The target was a GFA family protein from Sphingomonadaceae.

Target sequence: MIIASCHCGGVELELPRAPEEILQCNCSICRKSGFMGVYYRDGEVAVRGAVDGYVRSDMAEPPCMTMWRCKTCGILTHWTLLDEWPYADMPRPDRMGVNARLLDPALIEGLPVQHNDGASM

Starting nanobody: QVQLVESGGGLAKPGGSLRLSCVATGTIFSGSTLGWYRQAPGKDRELVAEILGRSSPAYADSVKGRFTISRDDAKNAVYLQMSDLKSEDTAVYYCNIFRLLPGDTHFRLSDYWGQGTRVTVSS

Folding the sequences together gives this model.
Amino acid sequence: MIIASCHCGGVELELPRAPEEILQCNCSICRKSGFMGVYYRDGEVAVRGAVDGYVRSDMAEPPCMTMWRCKTCGILTHWTLLDEWPYADMPRPDRMGVNARLLDPALIEGLPVQHNDGASM
Amino acid sequence: QVQLVESGGGLAKPGGSLRLSCVATGTIFSGSTLGWYRQAPGKDRELVAEILGRSSPAYADSVKGRFTISRDDAKNAVYLQMSDLKSEDTAVYYCNIFRLLPGDTHFRLSDYWGQGTRVTVSS
């Protein structure tokens, strides 16, 4: 098990395995928050501590995800998809995202990094 | 801009084996799940198998122990090894790639689908 934590230690994420690759997105929320994406299946990441959610309702489509942050220090920790899935033309993915910046740098150093042009989406 | 080409479908007898292949063009990694879905006539499309990263496969209950998903990053490909085939496995099988990355304006999961490859298991 791998433990990732926010700056103040109030939120901990327990990961079942080390990440294999990183996604860096240039969209405004990722650019402004510093979020670096690593992905896991729903339920395999245990989250402990107090978090606040920001449901992404600012986009053109019905909201489907919540961005979570530590309630105390504000660090963006992870995102989850809503249980109530709004898109009939595709199945709900079994996926959540963790902010790789919360991990020990040794676990992410040297991983393949792919870049996504989210600002154009 | 991502194209998926499935192959390997065909006719099989019960208990037989087939290996499906899906080769992608373009960049498809990080945050992507590669998967196989199937759709039998008159039924909804259902997940058969998917793989997140290199070491996180998941399977529908109906195929566990009989099917194996794998990926080959050098070939930009995903495979479905089907063994112990049953008549209930008859369907069109679709390769799928999901990117779970919302953008600034749109949260449409970028999904790419192949045209499908037919598997028929006849008793």
């Amino acid at each position: 098990m791998i433990i990732a934590s926010c700056h103040c230690g109030g939120v901990e994420l327990e990961l079942p395995r080390a990440p294999e690759e990183i996604l860096q997105c240039n969209c405004s929320i990722c650019r402004k928050s510093g979020f670096m994406g690593v992905y896991y299946r729903d339920g395999e990441v245990a989250v402990r501590g107090a978090v606040d959610g920001y449901v992404r309702s600012d986009m053109a489509e019905p909201p489907c995800m919540t961005m979570w942050r530590c309630k105390t220090c504000g660090i963006l920790t992870h995102w989850t998809l809503l249980d109530e899935w709004p898109y009939a033309d595709m199945p709900r993915p079994d996926r959540m995202g963790v902010n790789a910046r919360l991990l020990d740098p040794a676990l992410i150093e040297g991983l393949p990094v792919q870049h996504n042009d989210g600002a154009s989406m | 801009q991502v194209q998926l080409v499935e192959s390997g479908g065909g006719l099989a007898k019960p208990g037989g084996s087939l290996r499906l292949s899906c080769v992608a063009t373009g960049t498809i990694f990080s945050g992507s799940t590669l998967g196989w879905y199937r759709q039998a006539p008159g039924k909804d499309r259902e997940l058969v198998a998917e793989i997140l990263g290199r070491s996180s496969p998941a399977y529908a209950d109906s195929v566990k122990g009989r099917f194996t998903i794998s990926r080959d990053d050098a070939k930009n490909a995903v495979y479905l090894q089907m063994s112990d085939l049953k008549s209930e496995d008859t369907a069109v099988y679709y390769c799928n790639i999901f990117r779970l990355l919302p953008g600034d304006t749109h949260f449409r999961l970028s999904d790419y689908w192949g045209q499908g490859t037919r598997v028929t298991v006849s008793s």

All structures and binding outcomes here were predicted by computation, and none was measured.

The first design put phenylalanine in place of both Leu100 and Leu101, and proline in place of Phe107, in the binder's CDR3 loop. The leucines had touched target Pro93 and Asn116 respectively, and Phe107 target Met59, Glu61, Cys64 and Tyr87. This binder was predicted to bind more strongly than the start and became the reference. Phe100 reached target Met59, Cys64, Met65 and Leu81, while Phe101 added target Leu23, Tyr39 and Arg95. The larger rings probably buried more nonpolar surface.

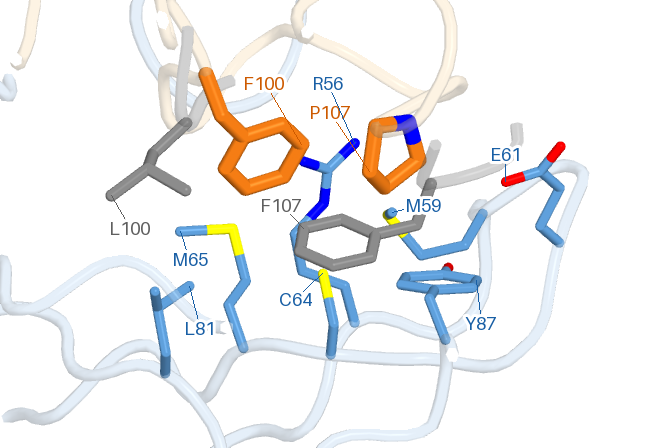
Proline in place of Phe107 and phenylalanine in place of Leu100, with the old binder overlaid on the new pose, old side chains gray, new ones orange and target residues, including Met59 and Met65, blue. Only one of the repeated predictions is pictured each time, with dashes for its possible hydrogen bonds; the text counts only contacts that most of the models share.

Next came phenylalanine in place of Gly31, lysine in place of Arg54 and isoleucine in place of Pro102. Gly31 had made backbone hydrogen bonds to target Glu21 and Arg95, Arg54 had met target Glu20, and Pro102 a patch including target Met65 and Trp79. The predicted verdict was an improved binder, the new reference. In a shifted pose, Phe31 lay against target Glu21, Ile22, Leu23, Tyr39 and Gln114, plausibly covering surface that glycine had left bare.

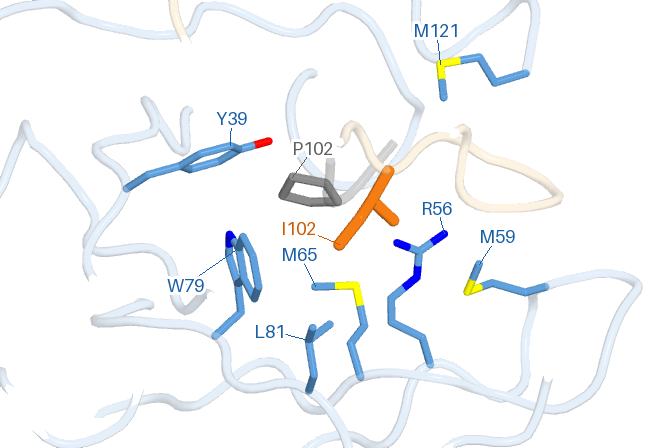
Isoleucine in place of Pro102, with target Met65 and Trp79.

A variant was built with phenylalanine in place of Leu52, arginine in place of Lys54 and leucine in place of Phe101. Leu52 had touched target Tyr40, Arg41 and Arg95; Lys54, target Glu20; and Phe101, target Leu23, Asn116 and Met121. It was modelled as neither stronger nor weaker, so the reference stood. Phe52 met target Tyr39 and Arg95, and Leu101 retained target Leu23 and Asn116, suggesting that either hydrophobic residue could serve at these positions.

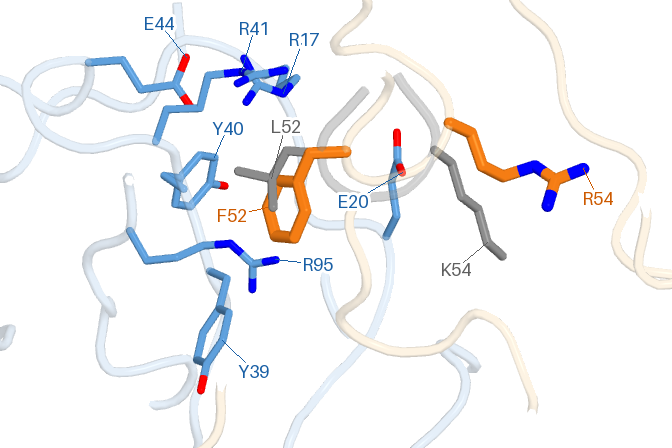
Phenylalanine in place of Leu52 and arginine in place of Lys54, with target Glu20, Tyr39 and Arg95.

Glutamine in place of Pro57, which had grazed target Arg41, was evaluated with lysine in place of Arg108, which had rested on target Met121. Predicted binding was about as strong as the reference's, and neither mutation was kept. Gln57 remained peripheral, while Lys108 preserved the positive charge but only brushed target Met121.

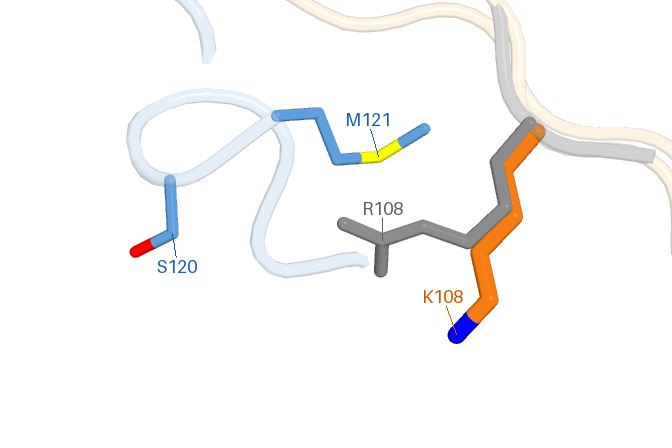
Lysine in place of Arg108, with target Ser120 and Met121.

Another design had methionine in place of Phe31, leucine in place of the peripheral Pro57 and serine in place of Gly103. Phe31 had covered the patch around target Leu23, and Gly103's backbone had hydrogen-bonded to target Arg56. The computed verdict was an impaired binder, which was set aside. Met31 lost target Ile22, and Ser103 traded the hydrogen bond for contact with target Gly118 and Met121. Either loss could have mattered.

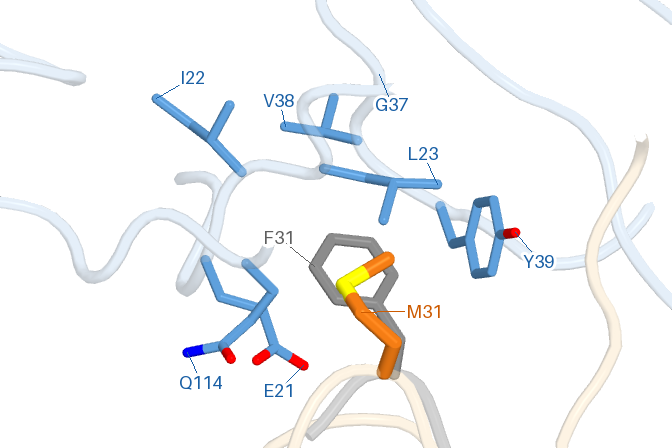
Methionine in place of Phe31, with target Ile22, Leu23 and Tyr39.

The following variant carried valine in place of both Ile28 and Ile102, leucine in place of Phe101 and glycine in place of Asp104. Ile28 had skimmed target Gln114, Phe101 and Ile102 had occupied their nonpolar patches, and Asp104 had touched target Cys27 and hydrogen-bonded to target Ser28. It was predicted to be weaker than the reference, which stayed. Val102 kept its partners, but Leu101 held only target Leu23, and Gly104 lost target Cys27 and Ser28. Shrinking several side chains together probably sacrificed too much contact.

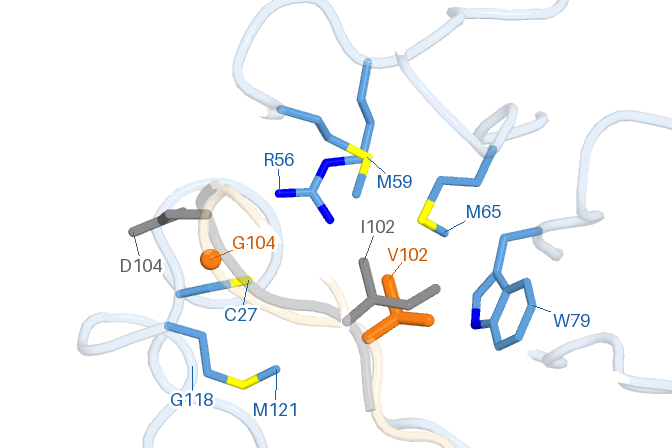
Glycine in place of Asp104 and valine in place of Ile102, with target Cys27, Arg56 and Trp79.

Asparagine in place of Phe98 was evaluated with arginine in place of Thr105. Phe98 had lain against target Pro93 and Arg95, and Thr105 had hydrogen-bonded to target Ala60 and Met121. This binder was predicted to bind more strongly and became the reference. Asn98 made little contact, while Arg105 kept those bonds and also leaned on target Met121. The benefit may have been partly indirect, since binder Arg99 gained a hydrogen bond to target Gln114, and binder Asp104 a salt bridge to target Arg56.

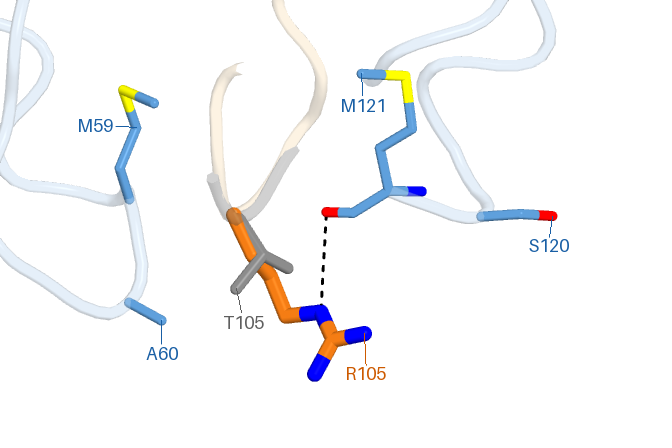
Arginine in place of Thr105, with target Ala60 and Met121.

Then came arginine in place of Ile51, which had grazed target Arg41, and tyrosine in place of both Asp104 and Arg105, whose partners had included target Ser28, Arg56 and Met121. The predicted verdict was an equivalent binder, leaving the reference unchanged. The pose moved, setting Tyr104 against target Met121 and Tyr105 against target Asp58, Met59 and Ala60. The new packing may have offset the lost polar bonds.

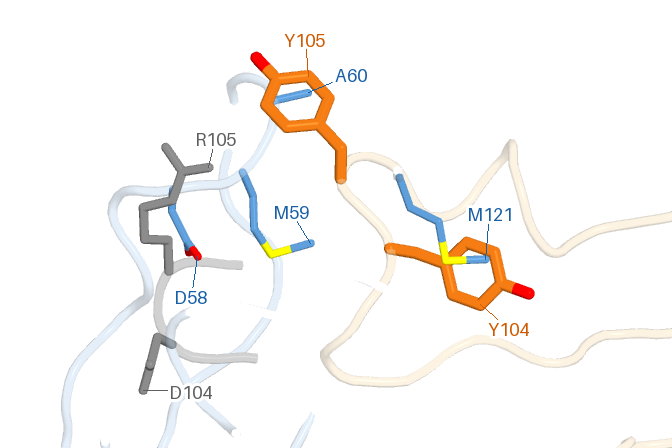
Tyrosine in place of Asp104 and Arg105, with target Asp58, Met59 and Met121 and the old binder overlaid on the new pose.

At the same contact site, a variant was built with asparagine in place of Asp104 and tryptophan in place of Arg105. It was modelled as the weaker binder and dropped. The pose shifted, Asn104 scarcely reached the target, and Trp105 held only target Ala60. Here the lost polar network apparently found too little compensation.

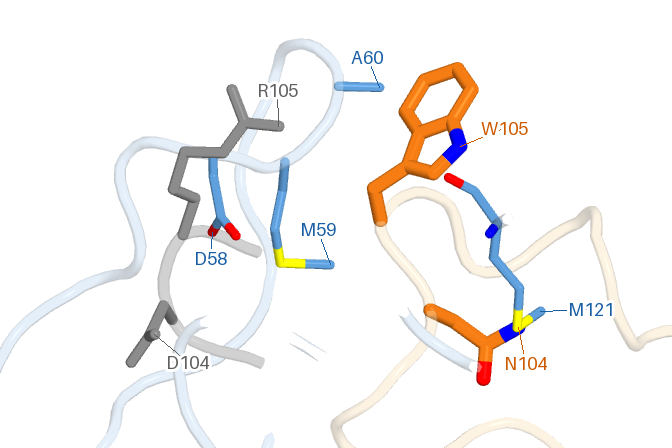
Asparagine in place of Asp104 and tryptophan in place of Arg105, with target Ala60 and Met121 and the old binder overlaid on the new pose.

Threonine in place of Ser55 was evaluated with tyrosine in place of Asp104. Ser55 had hydrogen-bonded to target Glu20, and Asp104 had engaged target Ser28 and Arg56. This binder was expected to bind about as strongly as the reference, which was retained. Thr55 had no lasting contact, and Tyr104 again met target Met121. In the altered pose, binder Phe100 reached target Met59 and Cys64, perhaps balancing the losses.

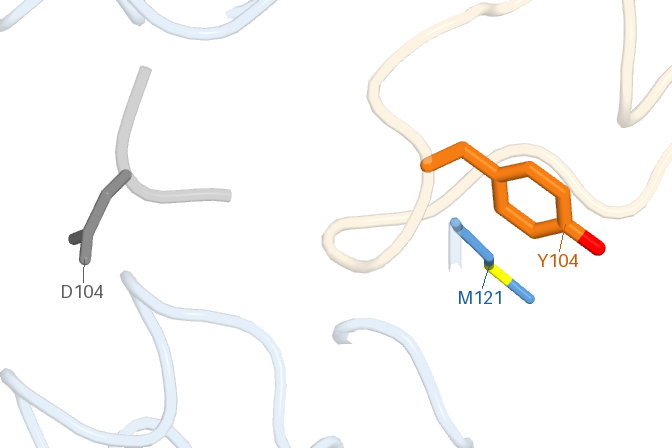
Tyrosine in place of Asp104, with target Met121 and the old binder overlaid on the new pose.

The next design put histidine in place of Phe31, on the patch around target Leu23, and threonine in place of Ile102, against target Met65 and Trp79. The computed verdict was a greatly impaired binder, and it was discarded. His31 touched only target Glu21, and Thr102 lost target Trp79. More polar side chains probably suited these largely hydrophobic surfaces poorly.

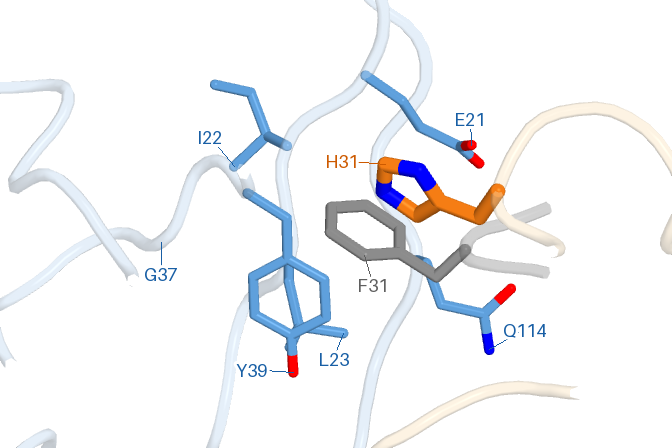
Histidine in place of Phe31, with target Glu21, Leu23 and Tyr39.

A variant was built with tryptophan in place of Pro57, methionine in place of Asp104 and valine in place of Arg108. The old residues had respectively grazed target Arg41, bonded to target Ser28 and Arg56, and touched target Met121. It was predicted to be much weaker and was not kept. Met104 still lay against target Cys27 and Ser28, but without aspartate's side-chain hydrogen bonds or salt bridge. That loss may have contributed, although the contacts did not explain so large a drop.

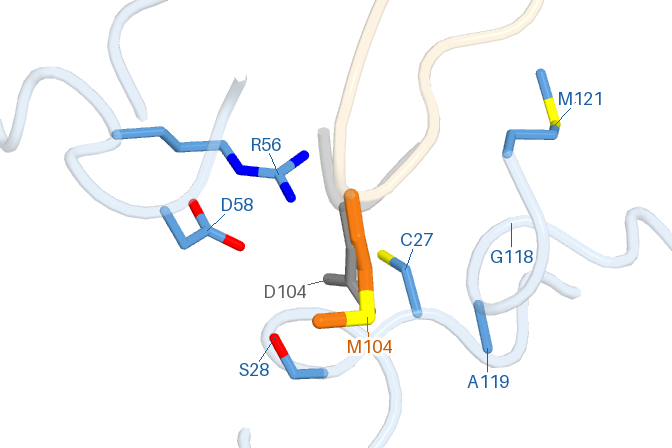
Methionine in place of Asp104, with target Cys27, Ser28 and Arg56.

Evaluated next were valine in place of Ile28, alanine in place of Ser32, isoleucine in place of Ala58 and glycine in place of His106. Ile28 and Ala58 had brushed target Gln114 and Arg41 respectively, Ser32 had lacked a stable partner, and His106 had bonded backbone to backbone with target Met121. This binder was predicted to bind more strongly and became the reference. Ile58 settled against target Arg41, and binder Arg108 gained a salt bridge to target Glu61. Gly106 made little contact, but its flexibility may have helped neighbouring residues seat.

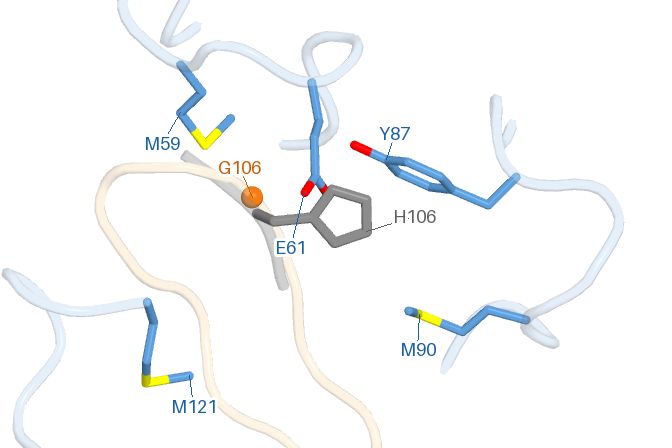
Glycine in place of His106, with target Met59, Glu61 and Met121.

Tryptophan in place of Phe31 was paired with glutamate in place of Arg99. Phe31 had covered its patch and made a backbone hydrogen bond to target Glu21, while Arg99 had bonded to target Gln114. The predicted verdict was a severely impaired binder, so the reference stood. Trp31 lost target Glu21 and Ile22, and Glu99 found no partner. An oversized ring, the charge reversal or both could have been responsible.

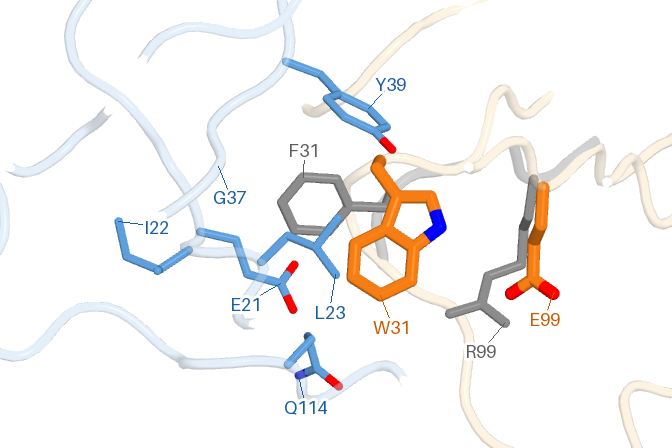
Tryptophan in place of Phe31 and glutamate in place of Arg99, with target Glu21, Tyr39 and Gln114.

Another variant had threonine in place of Arg105, by then backbone-bonded to target Glu61 and Met121, and serine in place of the lightly engaged Gly106. It was modelled as the weaker binder and set aside. Thr105 bonded to target Ala60 instead, the pose moved, and the binder's other loops lost hydrogen bonds to target Glu20, Glu21 and Gln114. A local change had apparently unsettled distant contacts.

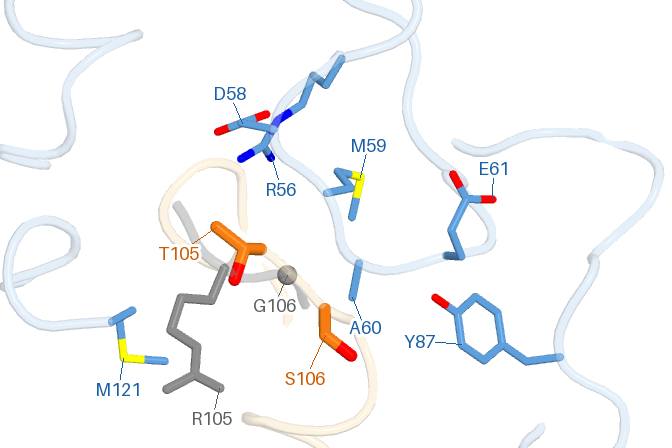
Threonine in place of Arg105 and serine in place of Gly106, with target Ala60, Glu61 and Met121.

Tyrosine in place of both Phe31 and Gly53 was evaluated with asparagine in place of Asp104 and glutamine in place of Arg108. Phe31 had covered target Ile22 and its neighbours, Gly53 had skimmed target Glu20, and Asp104 and Arg108 had paired with target Arg56 and Glu61. This binder was predicted to bind far more weakly and was dropped. Tyr31 lost target Ile22, and although Asn104 still hydrogen-bonded to target Ser28, both salt bridges disappeared. Neutral amides may have been poor substitutes for the charges.

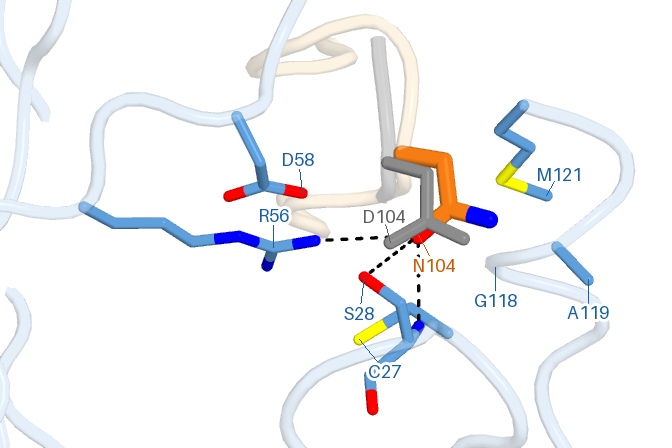
Asparagine in place of Asp104, with target Ser28, Arg56 and Gly118.

A further design put aspartate in place of Ser56, histidine in place of Arg108 and tryptophan in place of Leu109. Ser56 had hydrogen-bonded to target Arg17 and Arg41, Arg108 had paired with target Glu61, and Leu109 had touched target Met90 and Pro91. The computed verdict was an impaired binder, and the reference stayed. Despite its complementary charge, Asp56 lost serine's bonds, and His108 lost the salt bridge. These losses probably outweighed Trp109's added contact with target Pro93.

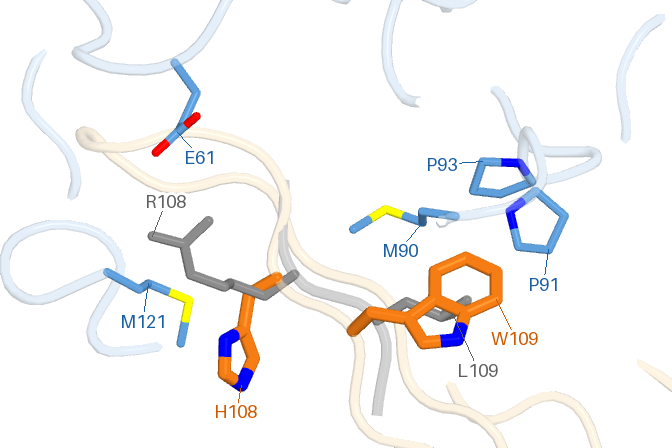
Tryptophan in place of Leu109 and histidine in place of Arg108, with target Glu61, Met90 and Pro93.

The best design overall was the reference that introduced Gly106, predicted to bind far more strongly than the start, with a confidently modelled interface. Its mutated residues were Val28, Phe31, Ala32, Lys54, Ile58, Asn98, Phe100, Phe101, Ile102, Arg105, Gly106 and Pro107.

Final sequence: QVQLVESGGGLAKPGGSLRLSCVATGTVFSFATLGWYRQAPGKDRELVAEILGKSSPIYADSVKGRFTISRDDAKNAVYLQMSDLKSEDTAVYYCNINRFFIGDRGPRLSDYWGQGTRVTVSS

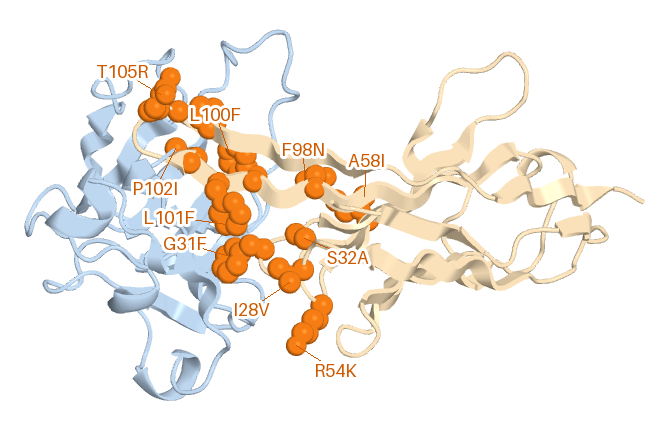
The whole final complex, with the target pale blue, the binder pale orange and side chains that differ from the start as orange spheres.

Because mutations always came in groups, each position's preference remained an inference. The predictions favored hydrophobic binder residues on the target's nonpolar patches: Phe31 against target Ile22, Leu23 and Tyr39, Phe100 near target Leu81, phenylalanine or leucine at 101 by target Leu23, and Ile102 against target Met65 and Trp79. Around these, they favored a small hydrogen-bonding Ser56 for target Arg17 and Arg41, Arg99 for target Gln114, Arg105 beside target Met121, a flexible Gly106, and a positive residue at 108 near target Glu61. Binder Asp104 suited target Ser28 and Arg56, and among its replacements only tyrosine, in a shifted pose, appeared in designs that held level. The predictions disfavored designs that replaced Phe31, even with another ring, made position 102 polar, put acids at 56 or 99, or gave up CDR3's salt bridges without compensating contact.